# Reading a nanobody interface on a DUF3291 protein

A leucine on one of the target's helices meets five residues of the starting nanobody, more than any other residue of the site. The target is a DUF3291 domain-containing protein from Chloroflexota. All structures and binding changes here are computed, with nothing measured at the bench.

Target sequence: MVQSVELYEPKPRIHVVTFFSLKRFTQTLAFMGLNMKIYKFARLQPGYYAGGIRGKWWNKQFYTYTVWEDRDAMLAFVNSEPHKKAIHRIMEFAGTGSCFSEFVSDSPPDWEVAETQLLKPTKYFVPSGIGDRRYR

Starting nanobody: QVQLQESGGGLVQAGGSLRLSCAASGSLSDFSSMGWYRQAPGKQRELVAAILDDGDEYYANSVKGRFTISRDNAANTVYLQMNSLKPEDTAVYYCNVQRERGPFRVLTYWGQGTQVTVSS

Computed backbone of the complex, before any changes:
Amino acid sequence: MVQSVELYEPKPRIHVVTFFSLKRFTQTLAFMGLNMKIYKFARLQPGYYAGGIRGKWWNKQFYTYTVWEDRDAMLAFVNSEPHKKAIHRIMEFAGTGSCFSEFVSDSPPDWEVAETQLLKPTKYFVPSGIGDRRYR
Amino acid sequence: QVQLQESGGGLVQAGGSLRLSCAASGSLSDFSSMGWYRQAPGKQRELVAAILDDGDEYYANSVKGRFTISRDNAANTVYLQMNSLKPEDTAVYYCNVQRERGPFRVLTYWGQGTQVTVSS
Repeated sequence: MVQSVELYEPKPRIHVVTFFSLKRFTQTLAFMGLNMKIYKFARLQPGYYAGGIRGKWWNKQFYTYTVWEDRDAMLAFVNSEPHKKAIHRIMEFAGTGSCFSEFVSDSPPDWEVAETQLLKPTKYFVPSGIGDRRYR
Repeated sequence: QVQLQESGGGLVQAGGSLRLSCAASGSLSDFSSMGWYRQAPGKQRELVAAILDDGDEYYANSVKGRFTISRDNAANTVYLQMNSLKPEDTAVYYCNVQRERGPFRVLTYWGQGTQVTVSS
């Protein structure tokens, strides 16, 4: 059976957008490699629907967007051993303002929506200060 | 637009071996990942093994050392060699491939599934 996802099916799904601002520019290659590996692993998980990554490497800013069919699928990924190990390492790179936003949407993923959602993050990994530049 | 044809399932005694095959209607080099999933009655579908376009392989902990994923690019076929089979490996096995077409455009294709039954 062939099933295509070329036509986005409007349906409430779990959207997760993660933003990392790196502590130091010298960490960029190590972070990019690790982040890509986690993202590729996410795409293999049951219940993964869509996603992408974006980098503003000149600003040490990186975004990951994943869409999951339901919360159980998202949690199964989050609680997986490869994800847990990767998160411990990635947190070493996380600079001020690194955060994620989790929300429900029935619309296709969109980077402008992602940036808007990150203005009201679900949680900061590293709390931001006044005048945080990642929001500009 | 990708057709996947699975074969190789069946009934086998515990300790035995089976090889699953998944023939794709397109070149394997076009896929970002190729893999096998399984679903037993009353359970959620789980990743068994996958091979990525960079050659990285992933295996579920329950099958490491017993199962091997491989591919034959000339035959456009993905294989799952299953050795030392256990009754808990009984499930419908599904072939899966993914193709990247751009930002947020990962296309996923599934086969129809092939039954594997391991008797004690």

Numbering is sequential along each chain, and residues belong to the nanobody unless assigned to the target. Each design edits the baseline, the best sequence so far.

## The helix face and the CDR3 flank

CDR2's Tyr58 lies against target Phe41 and Leu44. What does Tyr58Leu do? Predicted affinity decreases sharply, and the edit is dropped. No reliable pose emerges, suggesting that hydrophobicity alone cannot replace the aromatic ring.

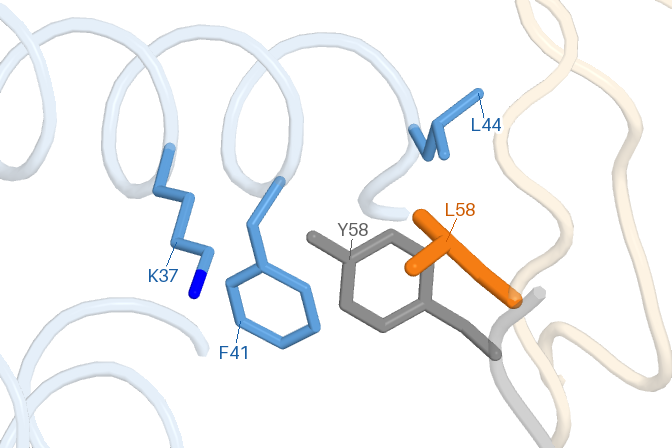
Tyr58Leu, with the old side chain gray, the new one orange, and target Lys37, Phe41 and Leu44 blue. Only one of the repeated predictions is pictured each time, with dashes for its possible hydrogen bonds; the text follows the consensus of the predictions, so the two can differ.

Asp54 in CDR2 forms a salt bridge with target Lys40, while Leu107 in CDR3 rests on target Glu6. How does Asp54Pro with Leu107Ile fare? Predicted affinity decreases steeply, so the baseline stays. The nanobody's placement is uncertain. Proline removes a charge and constrains the backbone, though either edit could be responsible.

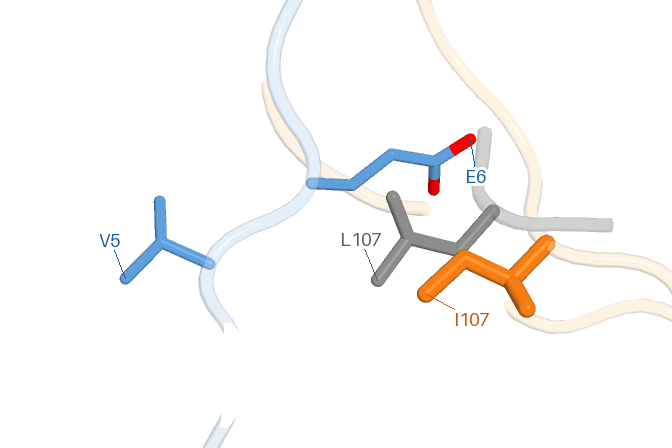
Leu107Ile beside target Val5 and Glu6.

CDR2's Leu52 touches target Lys40 and Leu44. What if Leu52Phe joins Tyr58Glu and Leu107Pro, replacing the contacts with target Phe41 and Glu6 too? Predicted affinity decreases, and none is kept. Without a dependable pose, losing the Tyr58 ring is only one candidate cause.

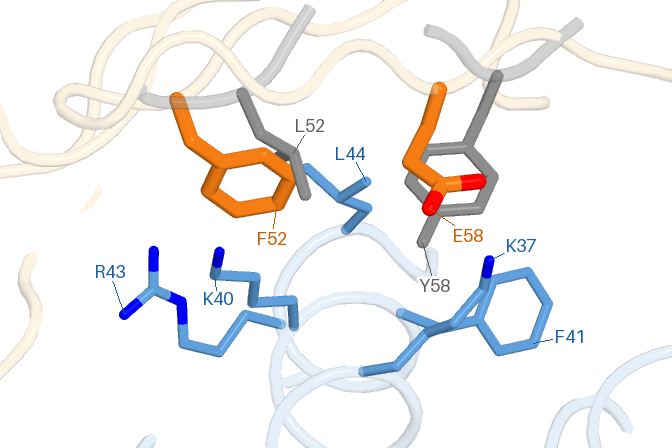
Leu52Phe and Tyr58Glu near target Lys40, Phe41 and Leu44.

In CDR3, Gln98 hydrogen-bonds to the backbone of target Arg43, and Val106 grazes target Tyr39 and Arg43. What follows from Gln98Ile and Val106Tyr? Predicted affinity decreases, leaving the baseline in place. The pose is unresolved; isoleucine's inability to make that hydrogen bond may matter, as may tyrosine's bulk.

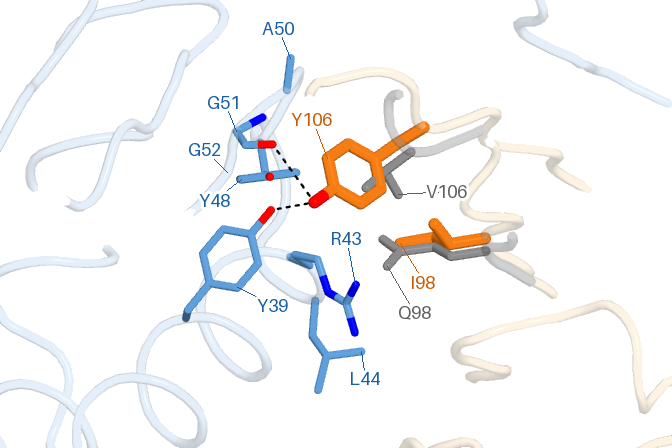
Gln98Ile and Val106Tyr with target Tyr39, Arg43 and Tyr48.

Tyr109, at the end of CDR3, only brushes target Glu6. Does Tyr109Lys matter? Predicted affinity is about the same, and the edit is left behind. The pose shifts and lysine skims target Gln3, so neither side chain seems to contribute much.

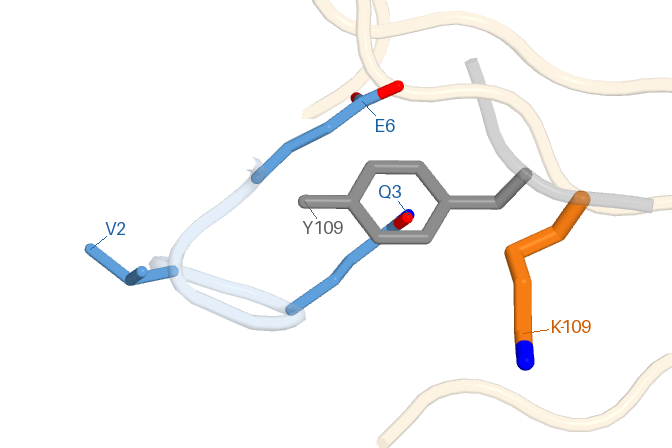
Tyr109Lys near target Val2, Gln3 and Glu6.

CDR2's Ala50 sits against target Leu44, and Leu107 against target Glu6. What do Ala50Thr and Leu107Thr bring? A large decrease in predicted affinity rules the pair out. No convincing pose is found. Branched threonine might crowd target Leu44, but the two effects cannot be separated.

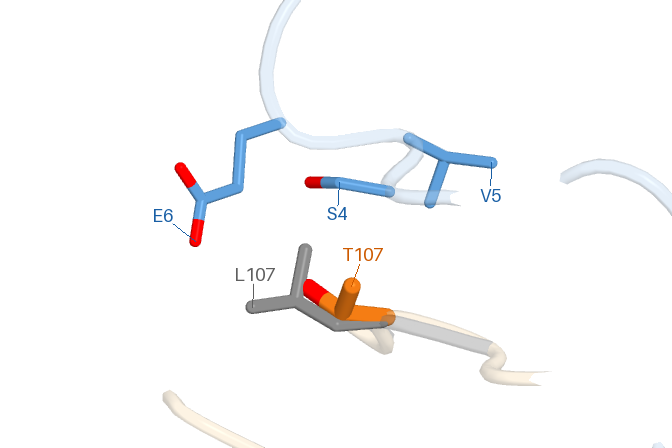
Leu107Thr laid onto the earlier design's pose, beside target Ser4, Val5 and Glu6.

Next to Leu107 and its contact with target Glu6, Thr108 hardly reaches target Ser4. How about Leu107Ala with Thr108Arg? Predicted affinity increases, and this design becomes the baseline. In a shifted pose, Ala107 only grazes target Glu6, while Arg108 lies against target Tyr48 and hydrogen-bonds to the backbones of target Arg43 and Tyr48. Phe104 gains a backbone-to-backbone hydrogen bond with target Gly51. Arginine's long reach and several donors plausibly suit backbone carbonyls, though the smaller alanine may also help.

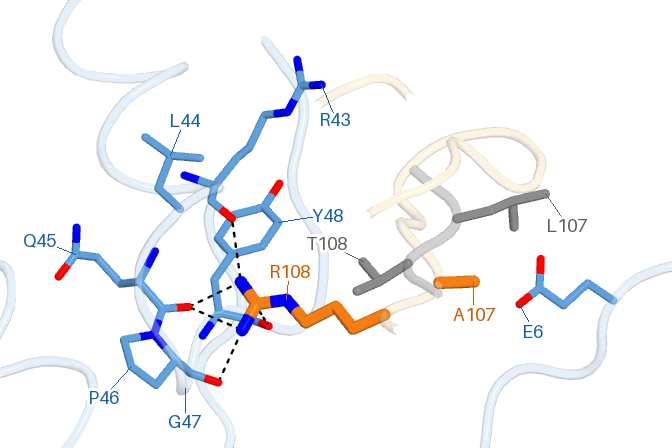
Leu107Ala and Thr108Arg with target Glu6, Arg43 and Tyr48.

## The CDR3 tip and the neighboring loops

Besides that backbone bond, Phe104 contacts target Gly51, Gly52, Pro109 and Trp111. What does the added hydroxyl of Phe104Tyr do? Predicted affinity hardly moves, so phenylalanine stays. Tyrosine keeps the backbone bond but packs only against target Pro109, a loss perhaps offset by a new salt bridge from Arg101 to target Glu6.

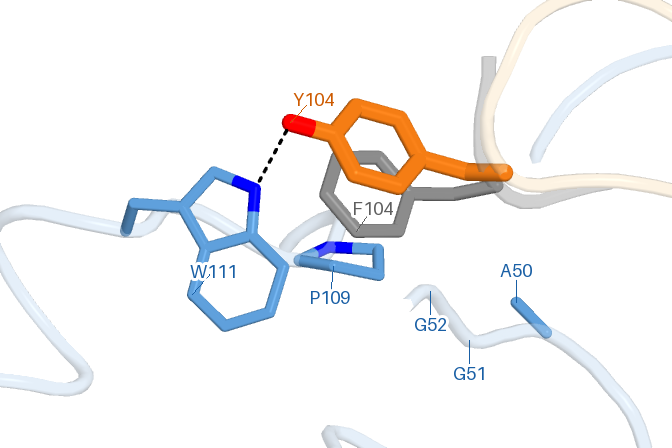
Phe104Tyr among target Gly51, Pro109 and Trp111.

CDR1's Ser33 lightly touches target Leu44, and Arg108 holds the target backbone at Arg43 and Tyr48. What comes of Ser33Tyr with Arg108Lys? Predicted affinity decreases greatly, and both are discarded. The pose is unreliable. Lysine keeps the charge but lacks arginine's spread of donors, which may matter; tyrosine could also be too large.

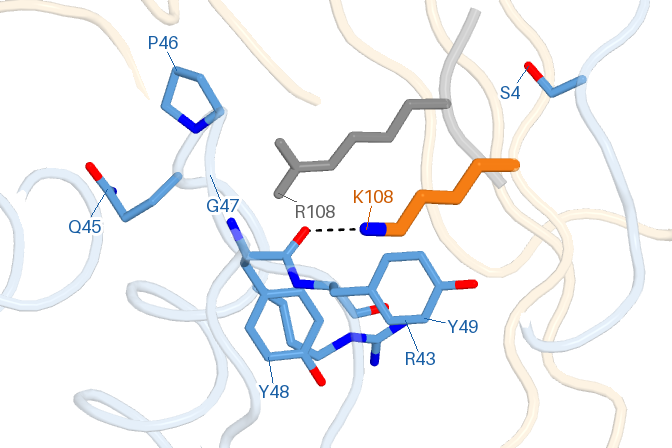
Arg108Lys beside target Arg43, Gln45 and Tyr48.

Met34 in CDR1 and Pro103 in CDR3 make no lasting target contact, while Leu52 meets target Lys40 and Leu44. How do Met34Leu, Leu52Asp and Pro103Glu fare together? They increase predicted affinity, and all enter the baseline. Glu103 hydrogen-bonds to target Trp111, Asp52 lies against target Lys40, and Asp53 gains a salt bridge to that lysine. Leu34 stays out of contact. Acids should suit both the lysine's charge and the tryptophan's ring NH, although no edit can take sole credit.

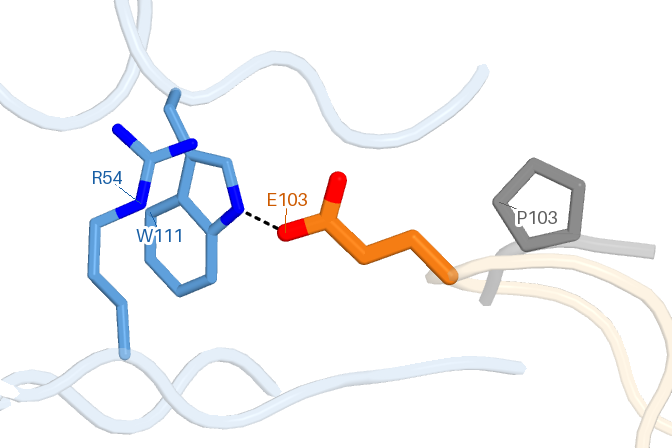
Pro103Glu with target Arg54 and Trp111.

Arg99 in CDR3 has no regular partner on the target. What does reversing its charge with Arg99Glu do? Predicted affinity stays level, and arginine is retained. Glutamate finds no partner either, which probably explains the indifference.

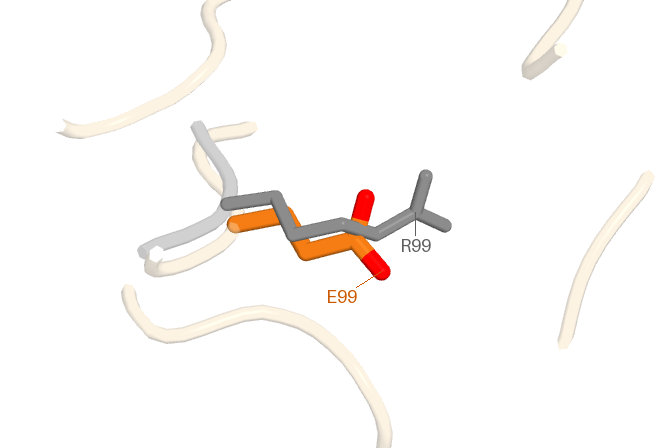
Arg99Glu, with no target residue near enough to draw.

Asp52 touches target Lys40, Glu103 bonds to target Trp111, and Arg101 has no stable contact. What happens with Asp52Glu, Arg101Phe and Glu103Leu? Predicted affinity decreases, and the baseline holds. Glu52 contacts target Lys40 and Leu44 and forms a salt bridge with target Arg43, but Asp53 loses its own bridge, and neither Phe101 nor Leu103 engages the target. The lost polar contacts may outweigh the new one.

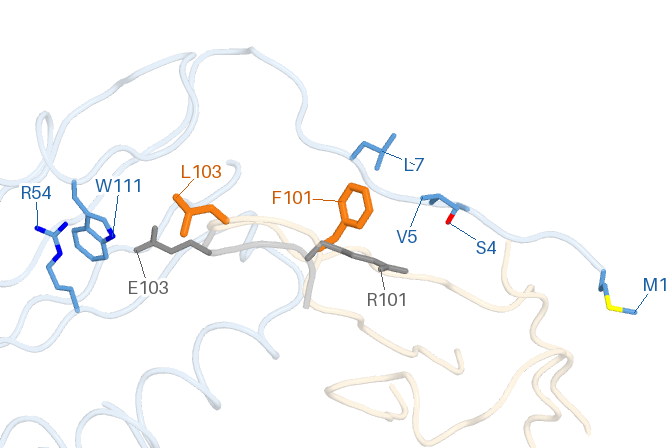
Arg101Phe and Glu103Leu with target Leu7, Arg54 and Trp111.

## The helix face and the strand beside it

Tyr58 still covers target Phe41 and Leu44. What about Tyr58Ser, which puts a hydroxyl on a short side chain? Predicted affinity decreases sharply, so tyrosine remains. Serine scarcely reaches target Leu44. Taken with Tyr58Leu, this suggests that the broad ring is what counts.

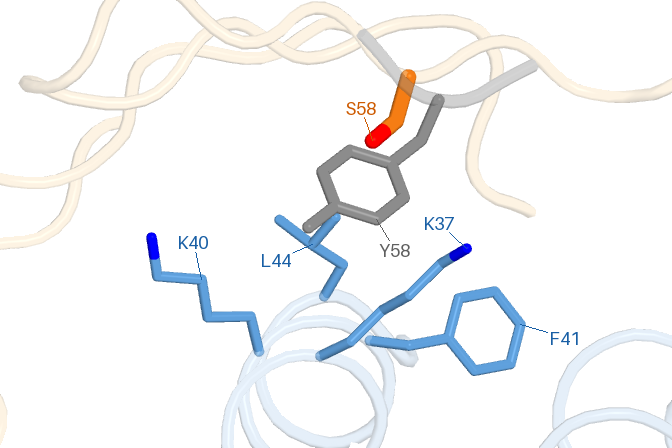
Tyr58Ser facing target Phe41 and Leu44.

CDR3's Arg105 hydrogen-bonds to the backbone of target Val5 and leans on target Glu6 and Tyr8. What does Arg105Tyr change? Predicted affinity increases, and the edit is carried forward. Tyrosine nestles against target Leu7, Tyr8, Tyr49, Ala50 and Pro109. This edit stands alone, so it earns the credit, probably because a ring fits this largely nonpolar patch better than a flexible, charged chain.

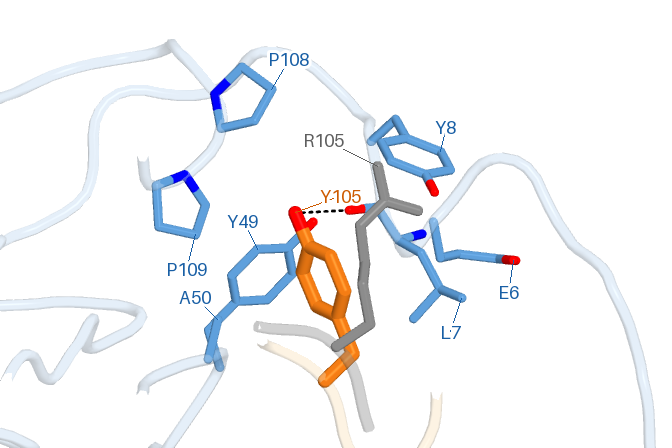
Arg105Tyr among target Leu7, Tyr8, Tyr49, Ala50 and Pro109.

Glu100 forms a salt bridge with target Arg43, Phe104 contacts target Gly51, Pro109 and Trp111, and Arg108 bonds to the target backbone at Arg43, Gln45 and Tyr48. Where do Glu100Arg, Phe104Leu and Arg108Ala lead? To a large decrease in predicted affinity, and all are dropped. Leu104 still packs in the shifted pose, but Arg100 and Ala108 are disengaged, and Tyr58 leaves target Phe41. New contacts, including a salt bridge from Asp52 to target Lys40, apparently cannot compensate.

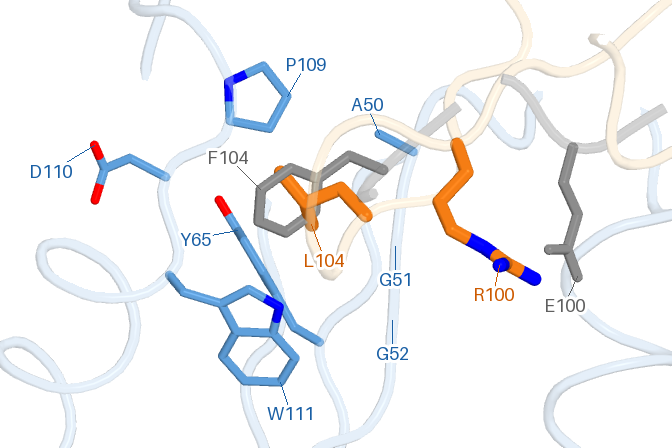
Phe104Leu and Glu100Arg with target Gly51, Tyr65, Pro109 and Trp111.

Ser33 just brushes target Leu44. What does Ser33Leu do? Predicted affinity is essentially unchanged, and serine stays. Leucine reaches target Lys40, Arg43 and Leu44, and the shifted pose adds polar contacts to the first two, but Arg108 loses its bond to target Tyr48. The gains and the loss may cancel.

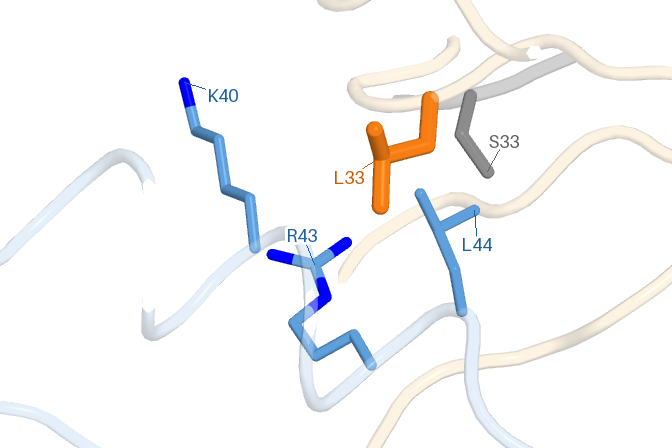
Ser33Leu beside target Lys40, Arg43 and Leu44.

Tyr105 occupies the patch around target Tyr8 and Tyr49, while Val106 grazes target Arg43 and Tyr48. What if Tyr105Arg and Val106Tyr move the ring one position along? Predicted affinity decreases, and the pair is set aside. The pose shifts; Tyr106 hydrogen-bonds to target Tyr39 and rests on target Arg43 and Tyr48, but Arg105 holds no lasting contact. The new ring seemingly does not repay the loss of the old one.

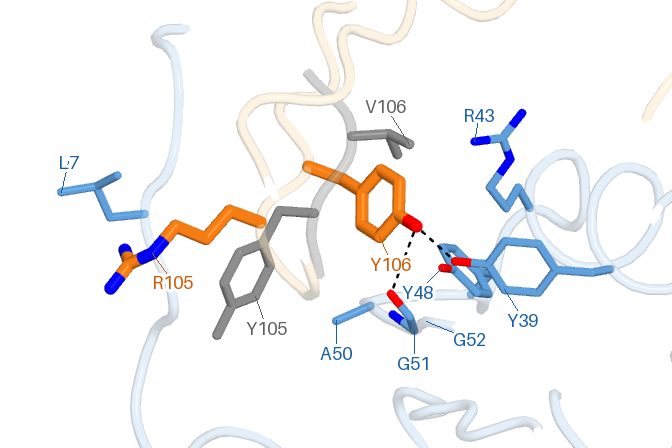
Tyr105Arg and Val106Tyr with target Leu7, Tyr39, Arg43 and Tyr48.

## The whole interface

The best design carries Met34Leu, Leu52Asp, Pro103Glu, Arg105Tyr, Leu107Ala and Thr108Arg. Its predicted affinity increases greatly over the start, and its interface is modelled with confidence.

Final nanobody: QVQLQESGGGLVQAGGSLRLSCAASGSLSDFSSLGWYRQAPGKQRELVAAIDDDGDEYYANSVKGRFTISRDNAANTVYLQMNSLKPEDTAVYYCNVQRERGEFYVARYWGQGTQVTVSS

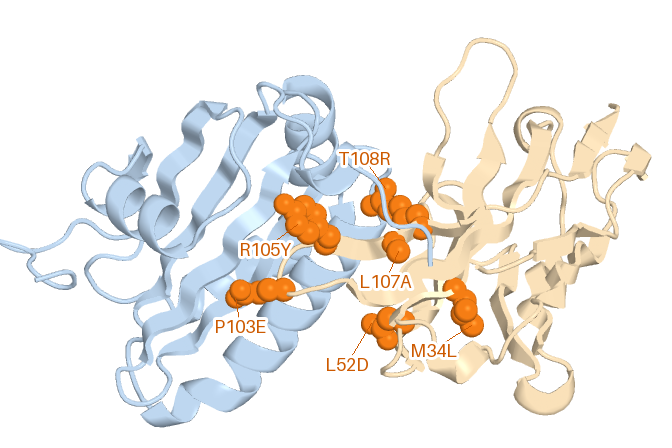
The final complex, with the target pale blue, the nanobody pale orange and side chains that differ from the start as orange spheres.

On the helix face, the predictions favor aromatic Tyr58 over target Phe41 and Leu44, with Tyr37, Leu47 and small Ala50 around that leucine. They also favor acids at positions 52 to 54 around target Lys40, and Glu100 opposite target Arg43.

Elsewhere in CDR3, they favor tyrosine at 105 on the nonpolar patch, a ring at 104 near target Gly51 and Pro109, an acceptor at 103 for target Trp111, and arginine at 108 for the target backbone. Single edits support the choices at 58 and 105; the rest lean mostly on contacts and combined edits.

The predictions discourage removing either of those tyrosines and, less certainly, stripping the contacting acids or replacing Arg108.